Interviewer: Our target is Drosophila acylphosphatase, and the binder covers a mostly helical surface where hydrophobic and aromatic side chains lie among charged ones.

The target sequence is: MGTKDAATQTFRRKRAPPPLKAPESPNRSVQINSGSFFPLPEDKTIYNCSFEIFGIVQGVSFRMYTLRKATKLGVFGWCKNTLDDTVKGEIEGYARPFDAMRLWLQYSGSPTSRIDKCIFGETKKLTKFTYQDFTIRMD

The starting minibinder, 85 residues long, is: QKSKSPYLKVSPYFQEYFMKMNLEELRKLRKALKNGEISKEEFKEKLAKIAKKMVKKAEDNPEIFLELGQVMKYFQESIDDDELQ

Modelled complex:
């Protein structure tokens, strides 16, 4: 016996951490448009929605691949496993990364996952980020 | 009298990447929904099949994947556009 229970997972809870100096670099390099006649318009609206994903999505590294994809796209938020064998969370980002992250959650996922259904909550428009990173939550 | 329908703009690179057949298939599907030739449920099923193929093709191309997100949003929003009826 020697394995630890859920206590190991709950010890990562942190009281309201101050926002770290999250990277402020906008993720907007557009190499295919270098030399373009029109610079791409900057969309500073921040979009936020919840999600829940059904299928074979636990025990298949789904949360880790979600973190990895969100980090690559510059999308903030969180995800967690639920007691109903789903993955739920929240995503927050500028328009293009936000839409790409939703597409990934709907149709891609981790390599061994099977996404049967993805439900998004209402999309909100924000003026400021409420998350400063993407995290995996326990419980 | 129809209100102005949104026009989908795609980059030439995106269009070449998927070859025009994929976009034509999506446009035909949207038109069929618009004309009442298929149900919203049929549209969702067929759209999902096309989307899975395009996502798999684009998974290793970040620029294409970003644009694909916007493209799929456009077609998914057709389900909620009651003015297409």

How do they meet?

Designer: The binder's fourth helix lies across target Ala100, Leu103 and Trp104 and makes polar contacts with target Arg96, Asp99, Gln106 and Tyr107. Its third helix also rests against Tyr107. All structures and changes in binding here are computed predictions, not measurements. Each variant is compared with the parent sequence, meaning the best design so far.

Interviewer: What does L68Y do, in the binder's fourth helix?

Designer: Predicted affinity falls sharply. Binder Leu68 sits against target Leu103, as does the tyrosine, but the binder shifts. The larger, more polar ring probably fits poorly, and a new salt bridge from binder Glu67 to target Arg96 does not compensate. Leucine stays.

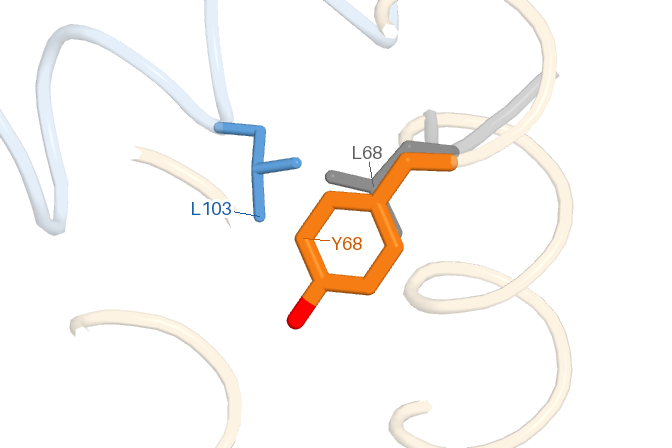
L68Y beside target Leu103, with the old binder laid onto the new pose, the old side chain gray, the new one orange and the target blue. Each close-up shows one of several predicted models, with close polar atoms joined by dashes; a bond that most other predictions lack is treated as absent in the text.

Interviewer: And K52M, in the third helix?

Designer: It ranks about level with the parent sequence and is not kept. Lysine and methionine both lean on target Tyr107, despite some movement of the binder. That suggests the contact uses the hydrocarbon stretch of binder Lys52 and has little need of its charge.

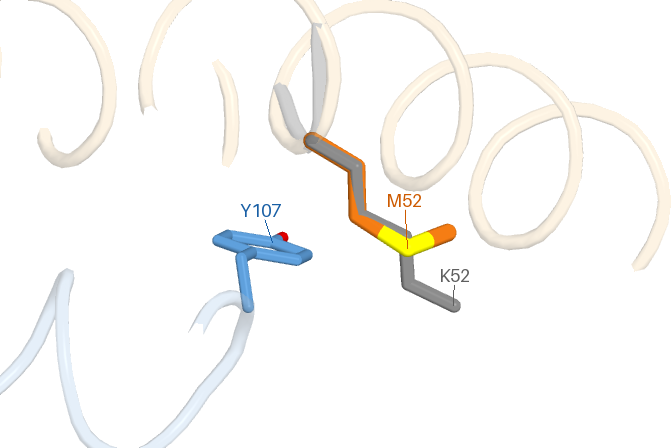
K52M beside target Tyr107, with the old binder laid onto the new pose.

Interviewer: How does L66N fare, in the fourth helix?

Designer: It ranks far lower. Binder Leu66 nestles against target Leu73 and Arg96, whereas asparagine only grazes Arg96. The pose moves, and binder Gln70 loses its hydrogen bond to that arginine. A short amide seems unable to replace leucine's nonpolar packing, so the swap is dropped.

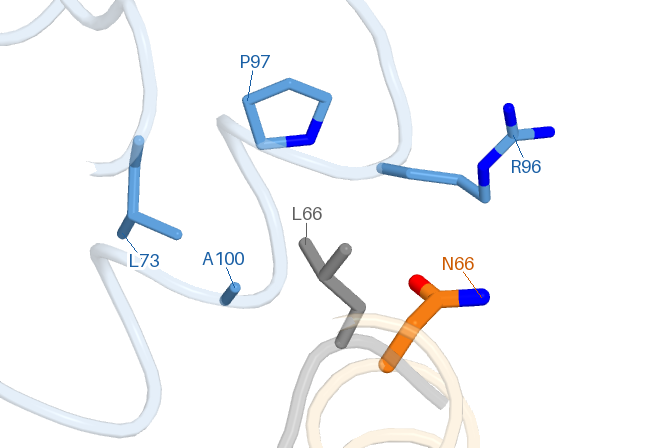
L66N among target Leu73, Arg96, Pro97 and Ala100.

Interviewer: What about G69N, a turn further along?

Designer: Predicted affinity decreases steeply. Binder Gly69 just brushes target Asp99, Ala100 and Leu103. With asparagine, the binder cannot be placed reliably, so there are no new contacts to read. My inference is that the helices pass too closely here to admit that side chain. Glycine remains.

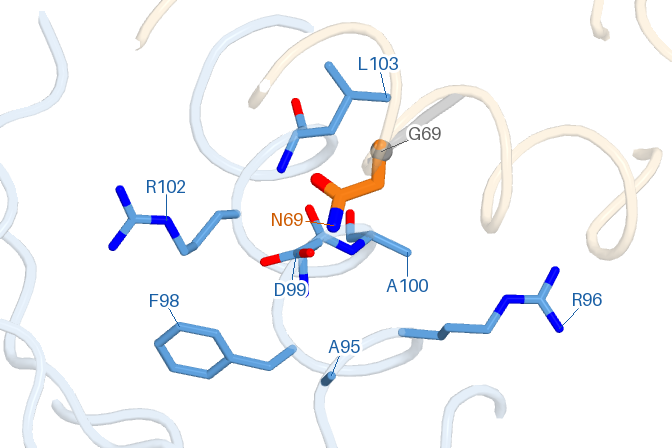
G69N laid onto the earlier pose, near target Arg96, Asp99, Ala100 and Leu103.

Interviewer: Next door, what comes of Q70N?

Designer: It underperforms in silico and is set aside. Binder Gln70 lies along target Arg96 and hydrogen-bonds to it. Asparagine carries the same amide on a shorter arm, apparently too short, and only skims target Asp99. In the shifted pose, binder Glu59 gains hydrogen bonds to target Lys69 and Ser108, and binder Phe65 reaches target Leu73, without making up the difference.

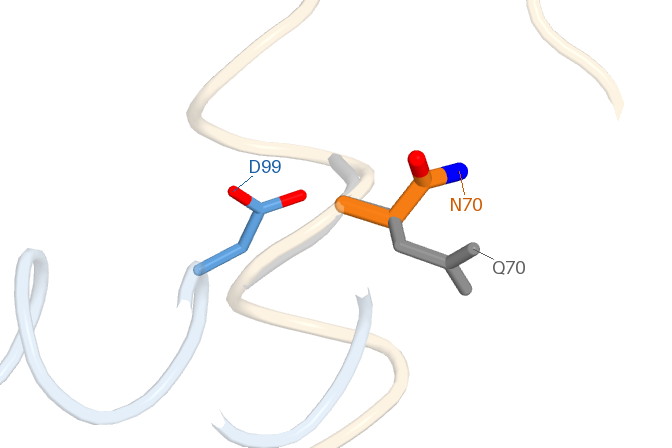
Q70N near target Asp99, with the old binder superimposed on the new pose.

Interviewer: And Q76I, further down that helix?

Designer: Predicted affinity is essentially unchanged. Binder Gln76 hydrogen-bonds to target Gln106 and Tyr107, while isoleucine hardly reaches either. Those bonds may contribute little, or a new one from binder Glu59 to target Ser108, formed as the binder shifts, may offset their loss. The parent sequence keeps glutamine.

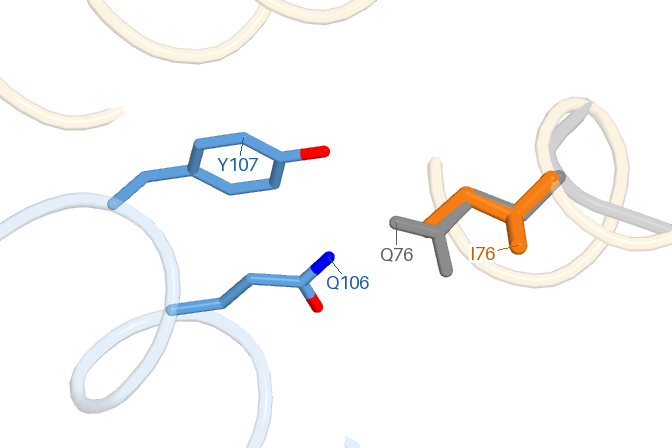
Q76I beside target Gln106 and Tyr107, with the old binder laid onto the new pose.

Interviewer: What happens with L66Q?

Designer: Predicted affinity falls. Glutamine keeps binder Leu66's contact with target Leu73, but in an adjusted pose it rests on target Ala100 in place of Arg96. Its extra length may explain why it costs less than asparagine. Both amides still trail leucine, which stays.

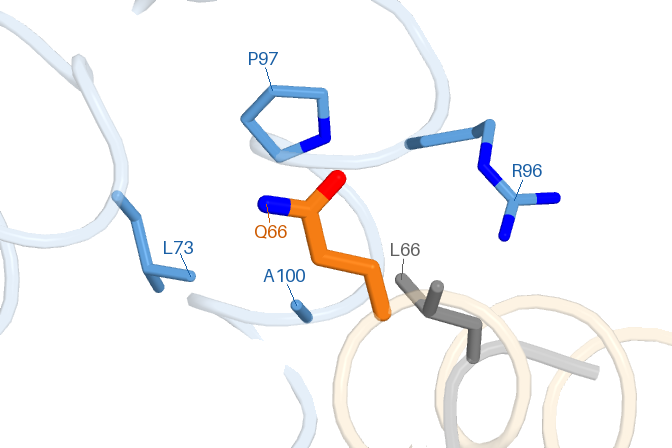
L66Q among target Leu73, Arg96, Pro97 and Ala100.

Interviewer: How does G69F rank?

Designer: Far lower, so it is discarded. Where binder Gly69 sits lightly against the target helix, phenylalanine yields no trustworthy arrangement of the complex. A hydrophobic ring could in principle suit target Leu103, but there is probably no room for it.

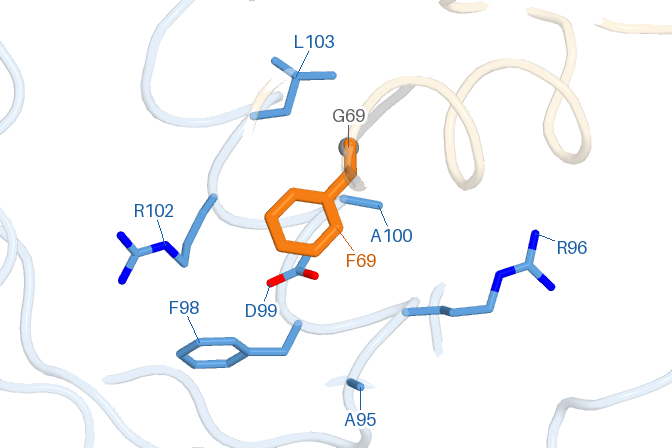
G69F laid onto the earlier pose, near target Arg96, Asp99, Ala100 and Leu103.

Interviewer: What about F65W, early in the fourth helix?

Designer: It performs about the same in silico. Binder Phe65 fits against target Lys69, Ala100, Leu103 and Trp104. Tryptophan keeps those partners as the pose adjusts and adds a hydrogen bond to the backbone of Ala100, with no evident benefit. The site seems to accept either aromatic ring, and phenylalanine is retained.

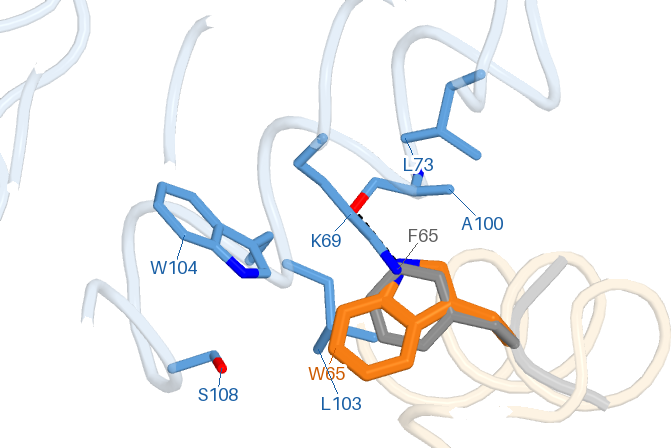
F65W among target Lys69, Ala100, Leu103 and Trp104, with the old binder superimposed on the new pose.

Interviewer: And A51Q, in the third helix?

Designer: The ranking holds steady, and alanine stays. Both binder Ala51 and the longer, polar glutamine contact target Tyr107. However, this variant docks in a different pose, so it does not show that glutamine fits the original arrangement.

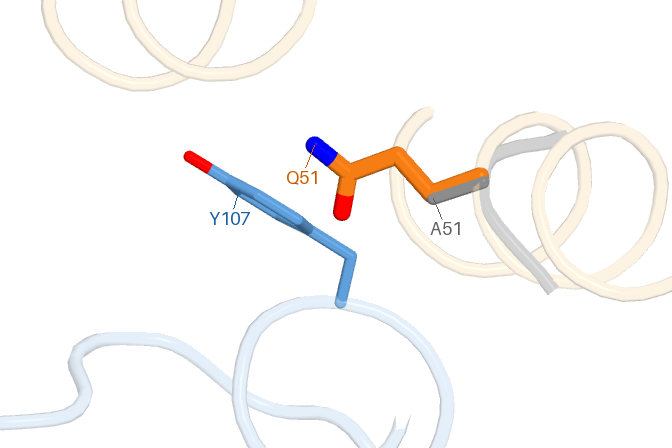
A51Q beside target Tyr107, with the old binder laid onto the new pose.

Interviewer: Over in the first helix, what does E16Y do?

Designer: Predicted affinity hardly moves. Binder Glu16 has no consistent partner, while tyrosine meets target Leu20, as binder Leu23 now does too. Meanwhile the pose shifts and binder Gln70 loses its hydrogen bond to target Arg96. The added hydrophobic contact and the lost bond may cancel. The swap is not adopted.

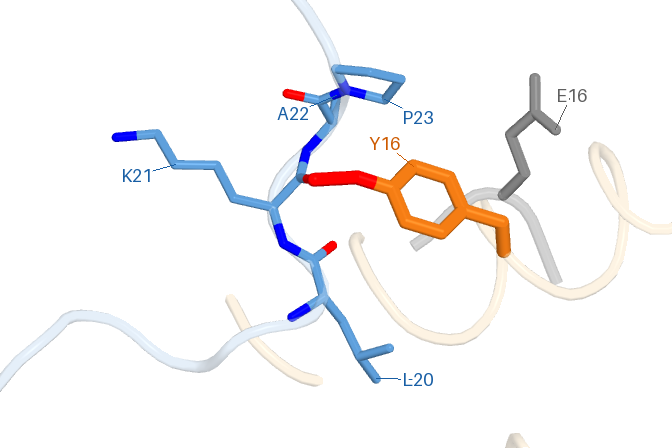
E16Y near target Leu20, Lys21, Ala22 and Pro23, with the old binder superimposed on the new pose.

Interviewer: What is the result for G69W?

Designer: It underperforms heavily in silico, and glycine stays. The glancing contacts of binder Gly69 give way to a complex too uncertain to interpret. Asparagine, phenylalanine and tryptophan all behave this way despite their different chemistry, which points to crowding as the shared problem.

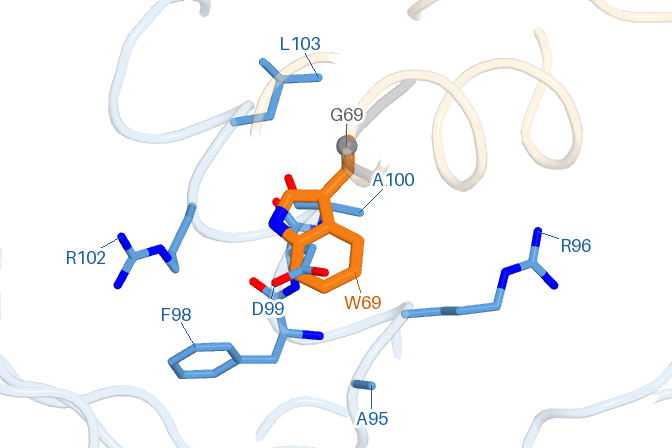
G69W laid onto the earlier pose, near target Arg96, Asp99, Ala100 and Leu103.

Interviewer: And P62E, near the start of the fourth helix?

Designer: Predicted affinity rises, and this variant becomes the parent sequence. Binder Pro62 has no lasting contact with the target, while glutamate, in a shifted pose, comes just within reach of target Lys72. Opposite charges may help, although no salt bridge appears. Replacing proline might also change how the helix begins.

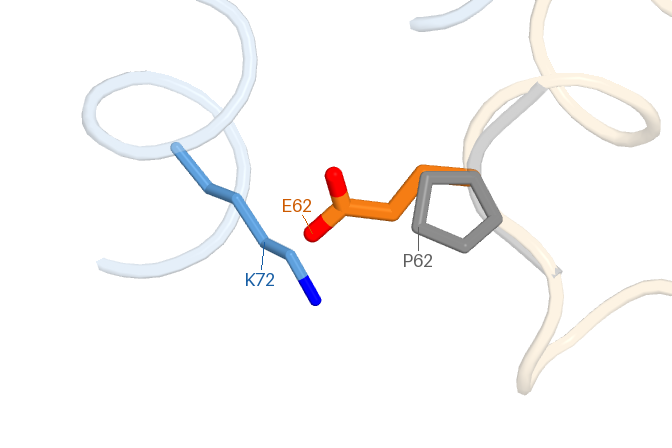
P62E near target Lys72, with the old binder laid onto the new pose.

Interviewer: With that swap in place, how does L68W do?

Designer: It ranks far lower and is rejected. Binder Leu68 sits against target Leu103, but tryptophan, for all its size, scarcely meets that residue once the binder moves. Together with the tyrosine result, this suggests that bulky rings disturb the fit here.

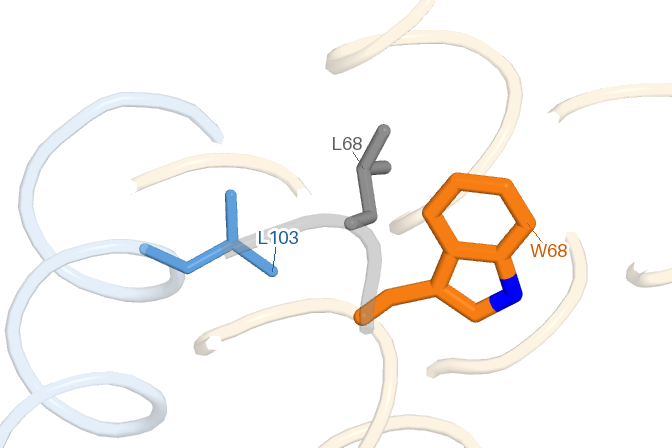
L68W beside target Leu103.

Interviewer: What about K52H?

Designer: There is no real change in predicted affinity, so lysine remains. The pose adjusts, and histidine rests on target Tyr107 as binder Lys52 does. With methionine also tolerated, this contact appears undemanding about side-chain chemistry.

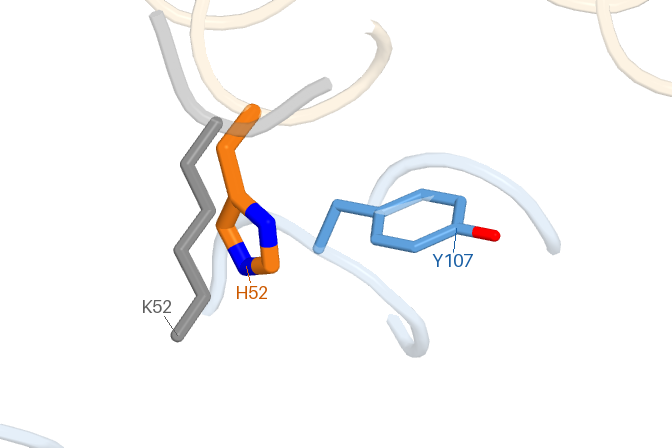
K52H beside target Tyr107.

Interviewer: And M19G, in a binder loop?

Designer: It outperforms the parent sequence in silico and is carried forward. Neither binder Met19 nor the glycine engages the target consistently, so contacts do not explain the gain. The pose does shift, and a more flexible loop might let the helices settle differently, but that is conjecture.

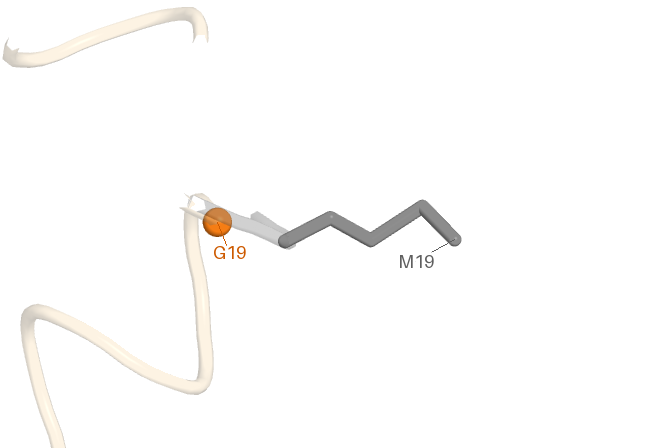
M19G, with no target residue close enough to be drawn.

Interviewer: Which design comes out best overall?

Designer: The one carrying P62E and M19G. It ranks higher than the starting design, and its interface is predicted with confidence.

Its sequence is: QKSKSPYLKVSPYFQEYFGKMNLEELRKLRKALKNGEISKEEFKEKLAKIAKKMVKKAEDNEEIFLELGQVMKYFQESIDDDELQ

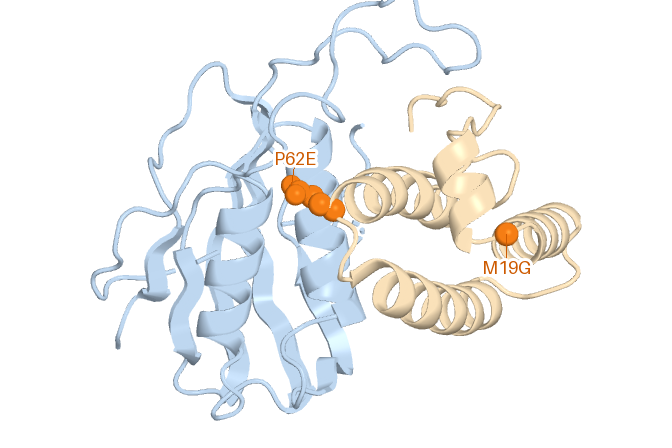
The whole final complex, with the target pale blue, the binder pale orange and the P62E and M19G swaps as orange spheres.

Interviewer: So what does this target want from a binder?

Designer: The predictions favor a helix lying close against target Ala100 and Leu103. On the binder, that means glycine at position 69, surrounded by hydrophobic side chains: phenylalanine or tryptophan at 65, leucine at 66 against target Leu73 and Arg96, and leucine at 68 against target Leu103. Binder Gln70 supplies the reach to hydrogen-bond with target Arg96. Binder Val55 and Met72 also cover target Leu103, and binder Lys73 forms a salt bridge with target Asp99, though no variant tests those positions.

Around target Tyr107 the predictions are more permissive, with the swaps at binder positions 51, 52 and 76 making little difference. Beyond the central patch, they favor binder Glu62 near target Lys72 and Gly19 in the binder loop. They disfavor large aromatic rings at binder position 68, polar amides at 66, a shorter amide at 70, and added bulk at 69, where every replacement tried leaves the binder without a reliable placement.